Biochemist: Which surface of the target does this binder cover? The target is a DUF2470 domain-containing protein from Microbacteriaceae, possibly one domain of it, and the binder is an 84-residue minibinder.

Target: MTAFEPDVVAAILSHMNNDHPDDNLVIVRAFGAPDAERAAMVDLDTVGGTWTAWLVPEDETVQVVIPWPAGTIATRGEVRREIVALYDAASSALGLPARDHVG

Starting binder: SSAEERRAFLEYQYYLFLALREQYRRSRSPRARRRLERVLARMVRVVLRDHPREREEALRALARDPGEFFDLFERILERMIREV

Structure prediction before any mutation:
Amino acid sequence: MTAFEPDVVAAILSHMNNDHPDDNLVIVRAFGAPDAERAAMVDLDTVGGTWTAWLVPEDETVQVVIPWPAGTIATRGEVRREIVALYDAASSALGLPARDHVG
Amino acid sequence: SSAEERRAFLEYQYYLFLALREQYRRSRSPRARRRLERVLARMVRVVLRDHPREREEALRALARDPGEFFDLFERILERMIREV
């Protein structure tokens, strides 16, 4: 089984899309859609996440599938850890400062 | 540890590379392929930041022949992981 419970998936997607839309954008720009102006996380499972990215100037949408840094995972706690690690990898790839914004 | 962190970084780049290669091979859209080439070029620059000769070689291969690039860059990643 490569899927999490639907309620778990929905909660994580809602959190990423409502509270971290800029993180979604960083992730997709790094690993699938360099021209994205907006992004939303639309699915996740034990092997990775799926985002929709909106491209300009073409107003095109694409789906970007990105594996978890640790590979296959099993638990909700691991998903949250992997999203943090994925964002860090994406931010580094784009040359952005570390996630710690206190400095 | 620094070595552990570097190994984890390179191993994830390898996972990303494999995923991007598969997406490229499945794509029938020239626009989608061009977009993926830009992502792969960025990966090359990140992974080979401190290896300018290999970086230039990989970027030229990517521009000329993605099939050649995929074989070349996989060998580079495997070697770098082994060297950690």

Structural biologist: It covers a largely nonpolar patch with an acidic edge. The binder's first helix lies against target Phe31, the stretch from Val65 to Gly71, and the helical residues Leu86 and Ala89. Its second helix runs past target Phe31 to Asp35, reaching Glu58 and Glu60 at one end and Ala93 and Leu94 at the other. All structures and binding effects here are computed, not measured, and may be mistaken.

Biochemist: Taking the starting binder as the reference, what does Val39Asn in the second helix do?

Structural biologist: Predicted affinity decreases sharply. Val39 rests against target Phe31, Gly32 and Pro34, whereas with asparagine the binder cannot be placed reliably. A polar amide probably pays to shed its water on this nonpolar surface and gets little back.

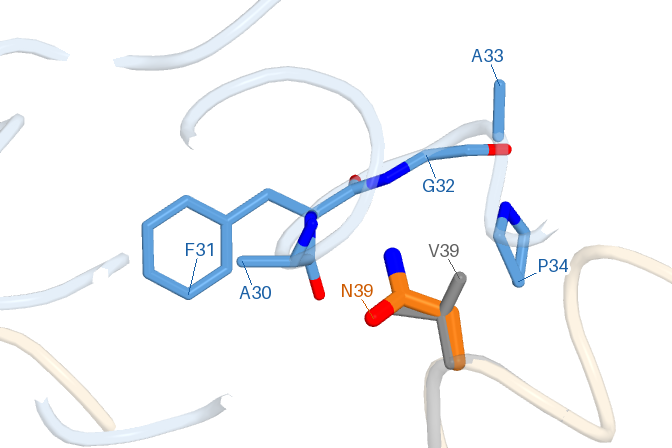
Val39Asn, laid onto the earlier pose near target Phe31, Gly32 and Pro34, with the old side chain gray, the new one orange and target residues blue. Throughout, dashed lines are the polar contacts of just the one model drawn; the text counts only contacts that most of the models share.

Biochemist: And Leu16Arg, in the first helix?

Structural biologist: That is a large predicted loss. Leu16 lies against target Phe31 and Pro67, and the arginine variant has no dependable binding position. I infer that a charge is hard to accommodate between those hydrophobic rings.

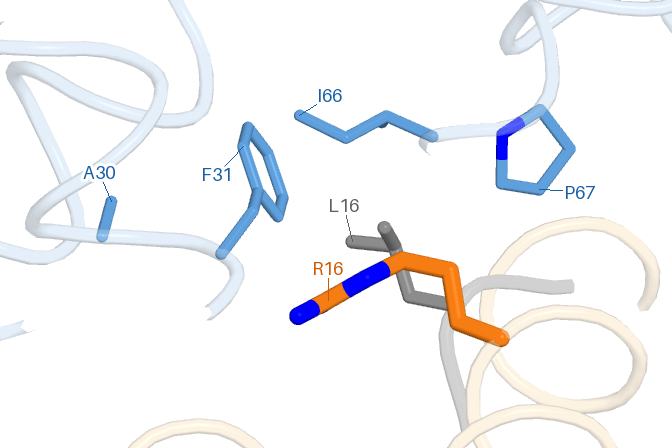
Leu16Arg beside target Phe31 and Pro67.

Biochemist: How does Tyr12Val, also in the first helix, compare?

Structural biologist: It is inferior by the score. Tyr12 spans target Pro67, Trp68, Pro69, Leu86 and Ala89 and hydrogen-bonds to the Pro67 backbone. Valine reaches only Ala89. The binder shifts, and its Tyr15 takes over that hydrogen bond, but its Leu16 leaves Pro67. Valine seems too small to hold the original arrangement.

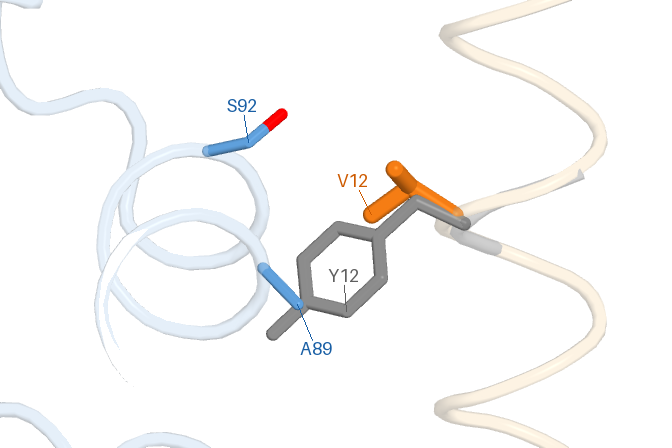
Tyr12Val near target Ala89 and Ser92, with the old binder laid onto the new pose.

Biochemist: What about Val39Gln?

Structural biologist: It is predicted to destabilize the complex severely. As with asparagine, no trustworthy arrangement emerges to replace valine's fit against target Phe31, Gly32 and Pro34. Amides of both lengths fare badly, which suggests that polarity is the problem.

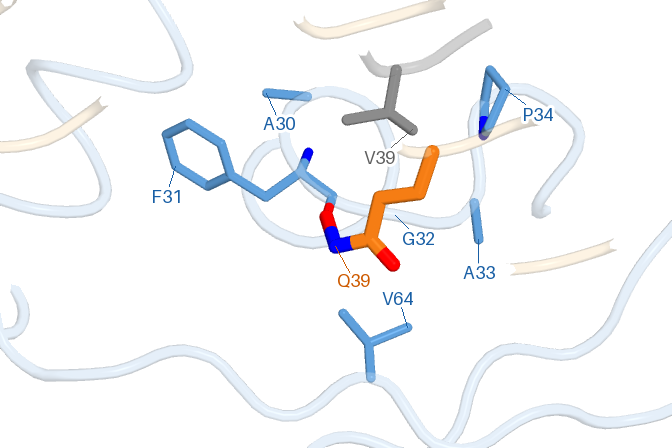
Val39Gln near target Phe31, Gly32 and Pro34.

Biochemist: What happens with Tyr12Trp?

Structural biologist: Predicted affinity increases, and this variant becomes the reference. Tryptophan keeps the hydrogen bond to the target Pro67 backbone and the contacts with Pro67, Pro69, Leu86 and Ala89, while trading Trp68 for Phe31. Binder Gln23 and Arg42 lose their hydrogen bonds to the target backbone, so the broader ring presumably fills this hydrophobic site well enough to outweigh that.

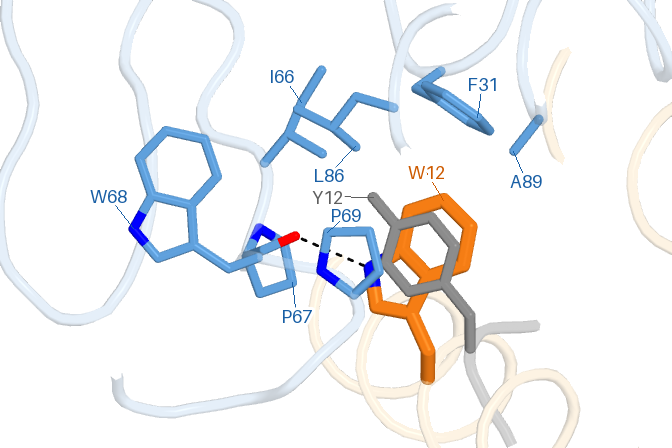
Tyr12Trp among target Phe31, Pro67, Pro69, Leu86 and Ala89.

Biochemist: And Trp12Leu from there?

Structural biologist: Leucine is predicted to diminish binding. It touches only target Asp88 and Ala89, giving up the tryptophan's hydrogen bond and its hold on Phe31, Pro67, Pro69 and Leu86. The binder shifts again, gaining contacts around target Ser92 and Ala93 but pulling its Val39 off target Phe31. Hydrophobicity alone appears insufficient without a broad ring.

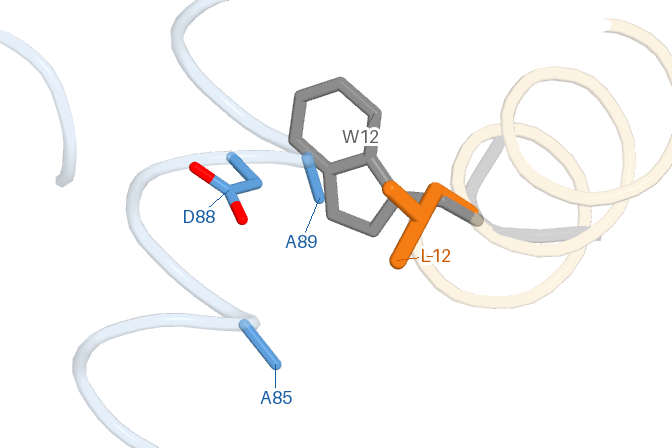
Trp12Leu near target Asp88 and Ala89, with the old binder laid onto the new pose.

Biochemist: In the second helix, what does Arg38Leu give?

Structural biologist: A predicted loss. Arg38 leans on target Pro34 and forms a salt bridge with target Asp35. Leucine only grazes Pro34 and cannot pair with the acid, although binder Arg35 does so instead. Binder Val46 also slips off target Ala93.

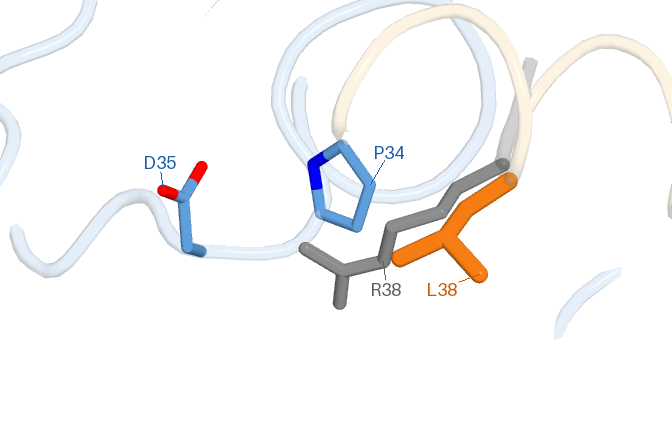
Arg38Leu beside target Pro34 and Asp35.

Biochemist: And Arg38Val?

Structural biologist: Predicted affinity is essentially unchanged, so Arg38 stays. Valine keeps the contact with target Pro34, and binder Arg42 regains its hydrogen bond to the target Arg29 backbone. The salt bridge is gone here too, so its absence alone cannot explain the leucine result.

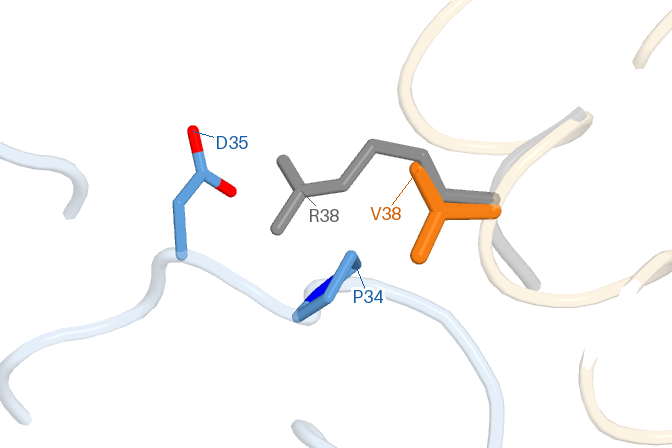
Arg38Val beside target Pro34 and Asp35.

Biochemist: How does Tyr15Arg fare in the first helix?

Structural biologist: It is predicted to stabilize the complex and is carried forward. Tyr15 touches target Pro67 and Gly71 in the starting binder but has no lasting contact in the current reference. Arginine hydrogen-bonds to the backbone of target Trp68 and Pro69. Its long, flexible side chain probably suits the exposed carbonyls of this loop.

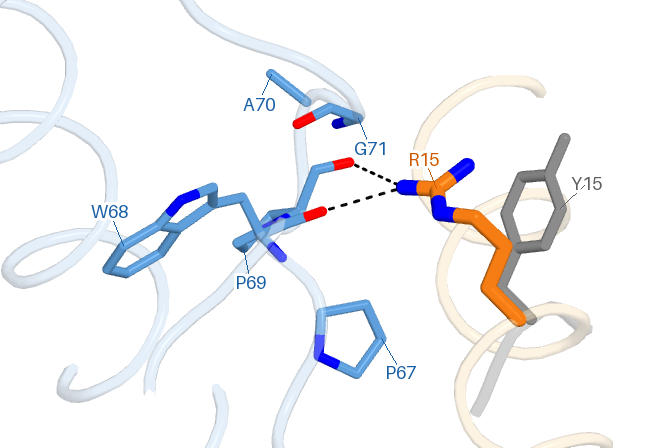
Tyr15Arg along the target stretch from Pro67 to Gly71.

Biochemist: What about Ser2Pro, at the start of that helix?

Structural biologist: The variant is level with the reference by the score and is not kept. Neither residue holds a contact with the target, and proline is usually tolerated where a helix begins.

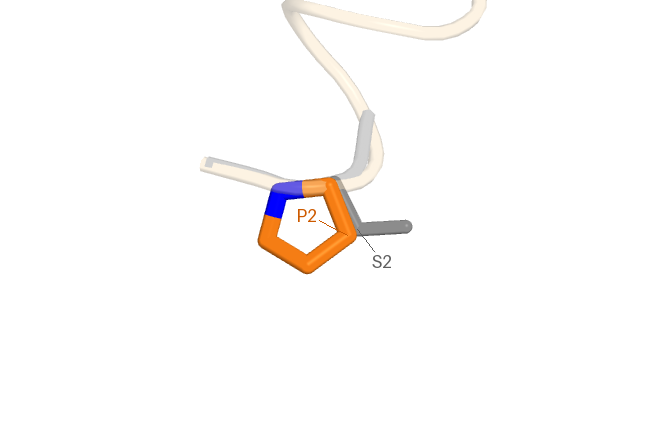
Ser2Pro, with no target residue close enough to draw.

Biochemist: What is the result for Arg38Met?

Structural biologist: Predicted affinity decreases. Methionine still lies against target Pro34, while the salt bridge to target Asp35 passes to binder Arg35. Valine also keeps Pro34 and lacks the bridge, yet costs nothing apparent, so the contacts leave the difference unexplained.

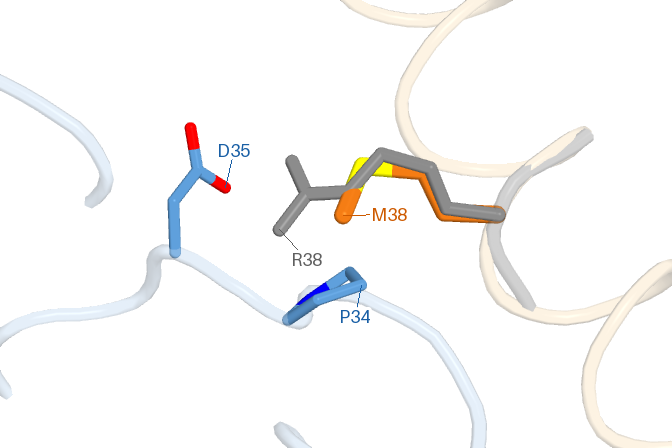
Arg38Met beside target Pro34 and Asp35.

Biochemist: And Val46Ser, further along the second helix?

Structural biologist: There is no clear predicted gain or loss, and valine stays. Serine drops valine's contact with target Ala93, while binder Arg42 leaves target Leu94 and hydrogen-bonds to the Ala30 backbone. This edge of the interface seems forgiving.

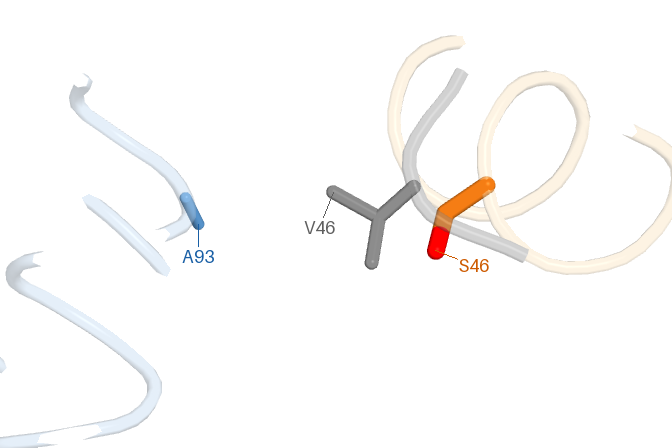
Val46Ser near target Ala93.

Biochemist: What does Ala19Val do in the first helix?

Structural biologist: It is superior by the score and becomes the reference. By this stage Ala19 has no persistent target contact, whereas valine brushes target Val65 and Pro67. Binder Arg31 also recovers its salt bridge with target Glu60. The added methyl groups may fill a small gap, though such light contact explains the result only in part.

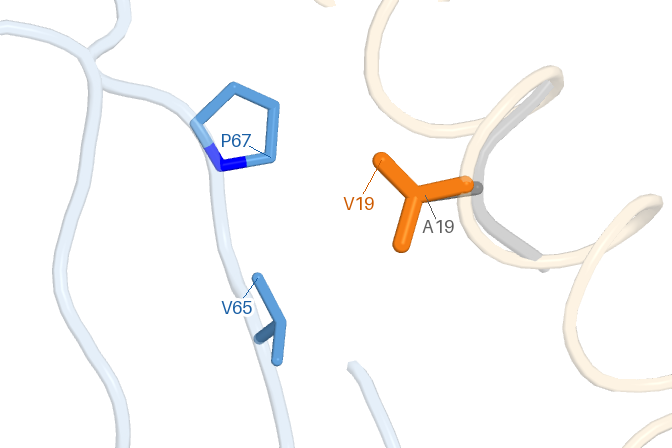
Ala19Val near target Val65 and Pro67.

Biochemist: What follows from Arg31Phe in the binder's second helix?

Structural biologist: Predicted binding holds about steady, and arginine is retained. The salt bridge with target Glu60 disappears, and phenylalanine finds no regular partner. An exposed ion pair competes with water, which may be why this one seems dispensable.

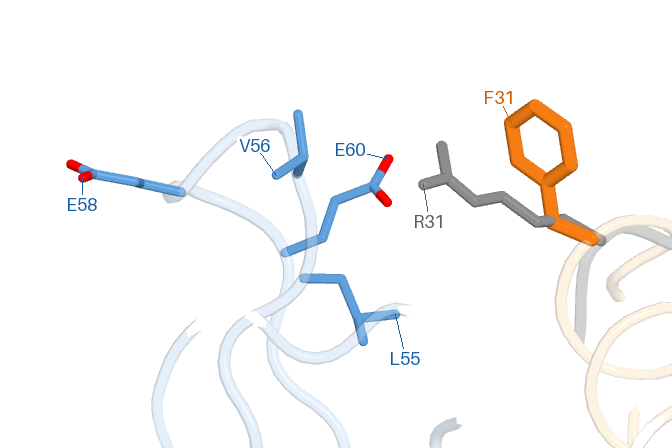
Binder Arg31Phe near target Leu55, Glu58 and Glu60.

Biochemist: And Arg35Glu, a charge reversal on the same helix?

Structural biologist: Predicted affinity hardly moves, so the reference stands. Like arginine, glutamate lies against target Ala33, Pro34 and Leu55. It adds a hydrogen bond to the backbone of target Asp35 but sits near that residue's negative charge. Binder Ser29 also replaces binder Arg31 as the partner of target Glu60. These effects may cancel, with the side chain's nonpolar stem serving in either case.

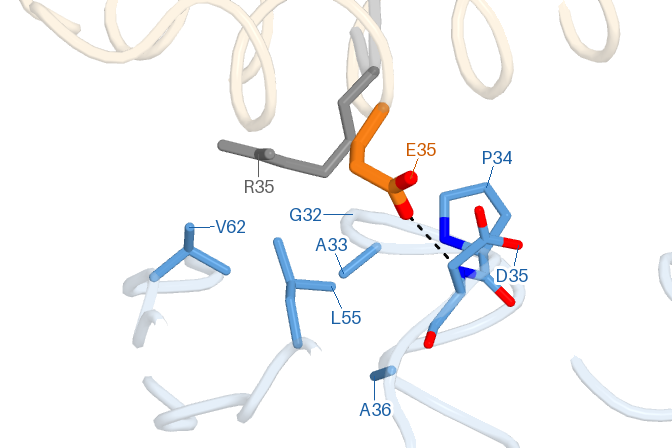
Binder Arg35Glu near target Ala33, Pro34, Asp35 and Leu55.

Biochemist: How does Trp12Phe compare?

Structural biologist: The two are about equal by the score, and tryptophan stays. Phenylalanine keeps target Phe31, Pro67, Pro69 and Leu86 and adds Ile66 and Trp68, while losing Ala89 and the hydrogen bond to Pro67. Taken with valine and leucine, this suggests that aromatic coverage matters more than that bond.

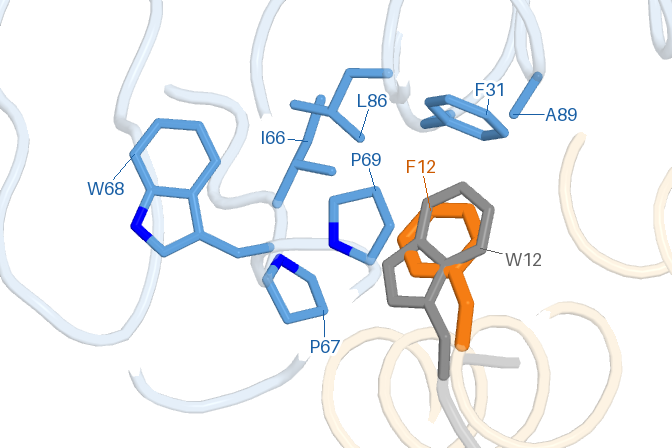
Trp12Phe among target Phe31, Ile66, Pro67, Trp68, Pro69 and Leu86.

Biochemist: What about Arg42Phe, in the second helix?

Structural biologist: It is predicted to leave binding much the same and is not adopted. Arg42 lies across target Ala93 and Leu94, and phenylalanine covers both along with Ala30. The arginine probably serves here mainly as nonpolar surface, which a ring can also supply.

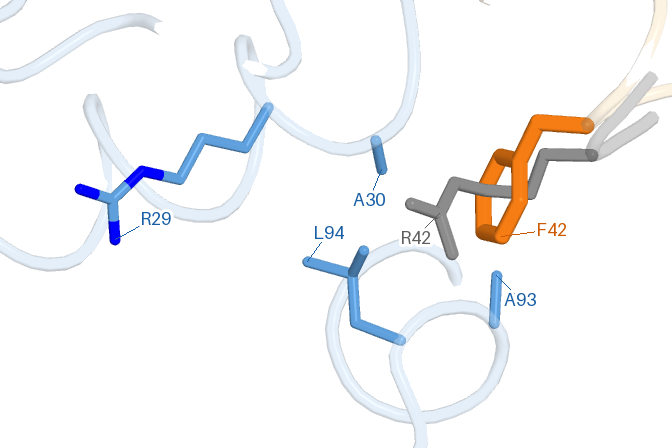
Arg42Phe near target Ala30, Ala93 and Leu94.

Biochemist: And Arg38Phe?

Structural biologist: The predicted effect is neutral, so arginine remains. The ring rests on target Pro34, without the salt bridge to target Asp35. Since valine and phenylalanine are tolerated while leucine and methionine are not, neither size nor charge gives a simple rule here.

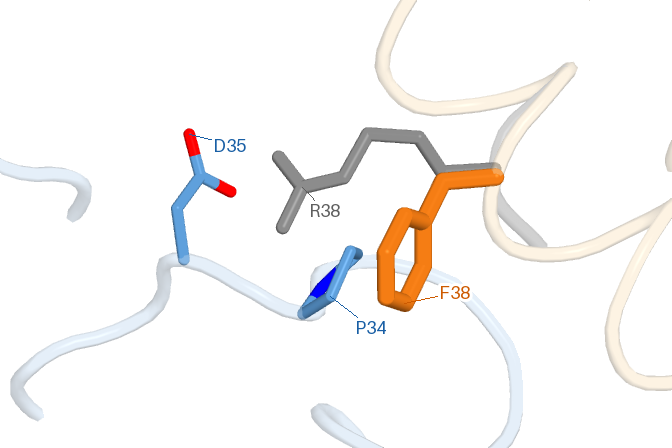
Arg38Phe beside target Pro34 and Asp35.

Biochemist: What does Arg42Trp do?

Structural biologist: It is predicted to destabilize the complex. Tryptophan touches target Ala93 and hydrogen-bonds to its backbone, but loses arginine's contact with Leu94, and binder Val46 comes off Ala93. Those same contacts vanish harmlessly in other variants, so they do not account for the result. The double ring may be too bulky where phenylalanine fits.

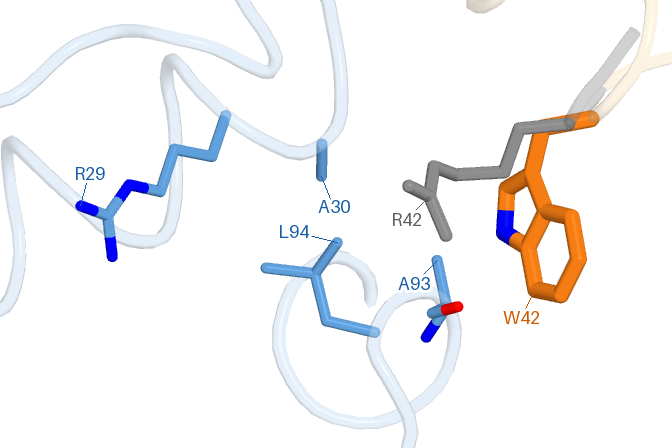
Arg42Trp near target Ala93 and Leu94.

Biochemist: Which design comes out best overall?

Structural biologist: The one combining Tyr12Trp, Tyr15Arg and Ala19Val, all in the first helix. It shows a large predicted gain over the starting binder, and its interface is modelled with confidence.

Final binder: SSAEERRAFLEWQYRLFLVLREQYRRSRSPRARRRLERVLARMVRVVLRDHPREREEALRALARDPGEFFDLFERILERMIREV

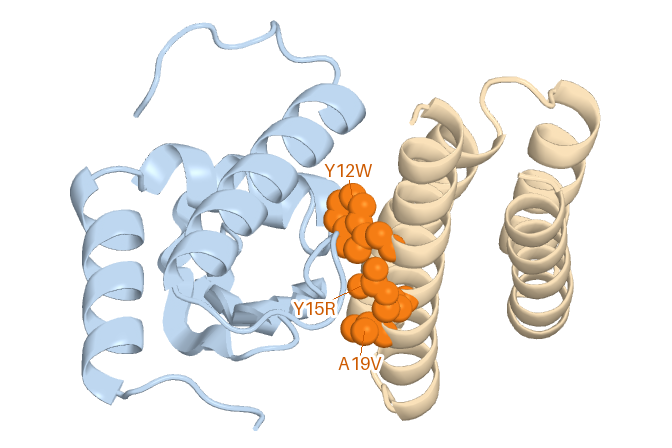
The whole final complex, with the target pale blue, the binder pale orange and the side chains that differ from the start as orange spheres.

Biochemist: So what does this target want from a binder?

Structural biologist: The predictions favor a hydrophobic core around target Phe31 and Pro67. Binder position 12 needs an aromatic ring, with tryptophan or phenylalanine preferred, while Leu16 and Val39 supply nonpolar contact. Beside that core, they favor arginine at 15, reaching the backbone of the target's Trp68 and Pro69, and valine over alanine at 19.

Binder positions 31, 35 and 46 look more tolerant, and no single salt bridge appears essential. Position 38 accepts arginine, valine or phenylalanine, and position 42 accepts arginine or phenylalanine. The predictions argue most strongly against arginine at 16 and polar amides at 39, and also against valine or leucine at 12, leucine or methionine at 38, and tryptophan at 42.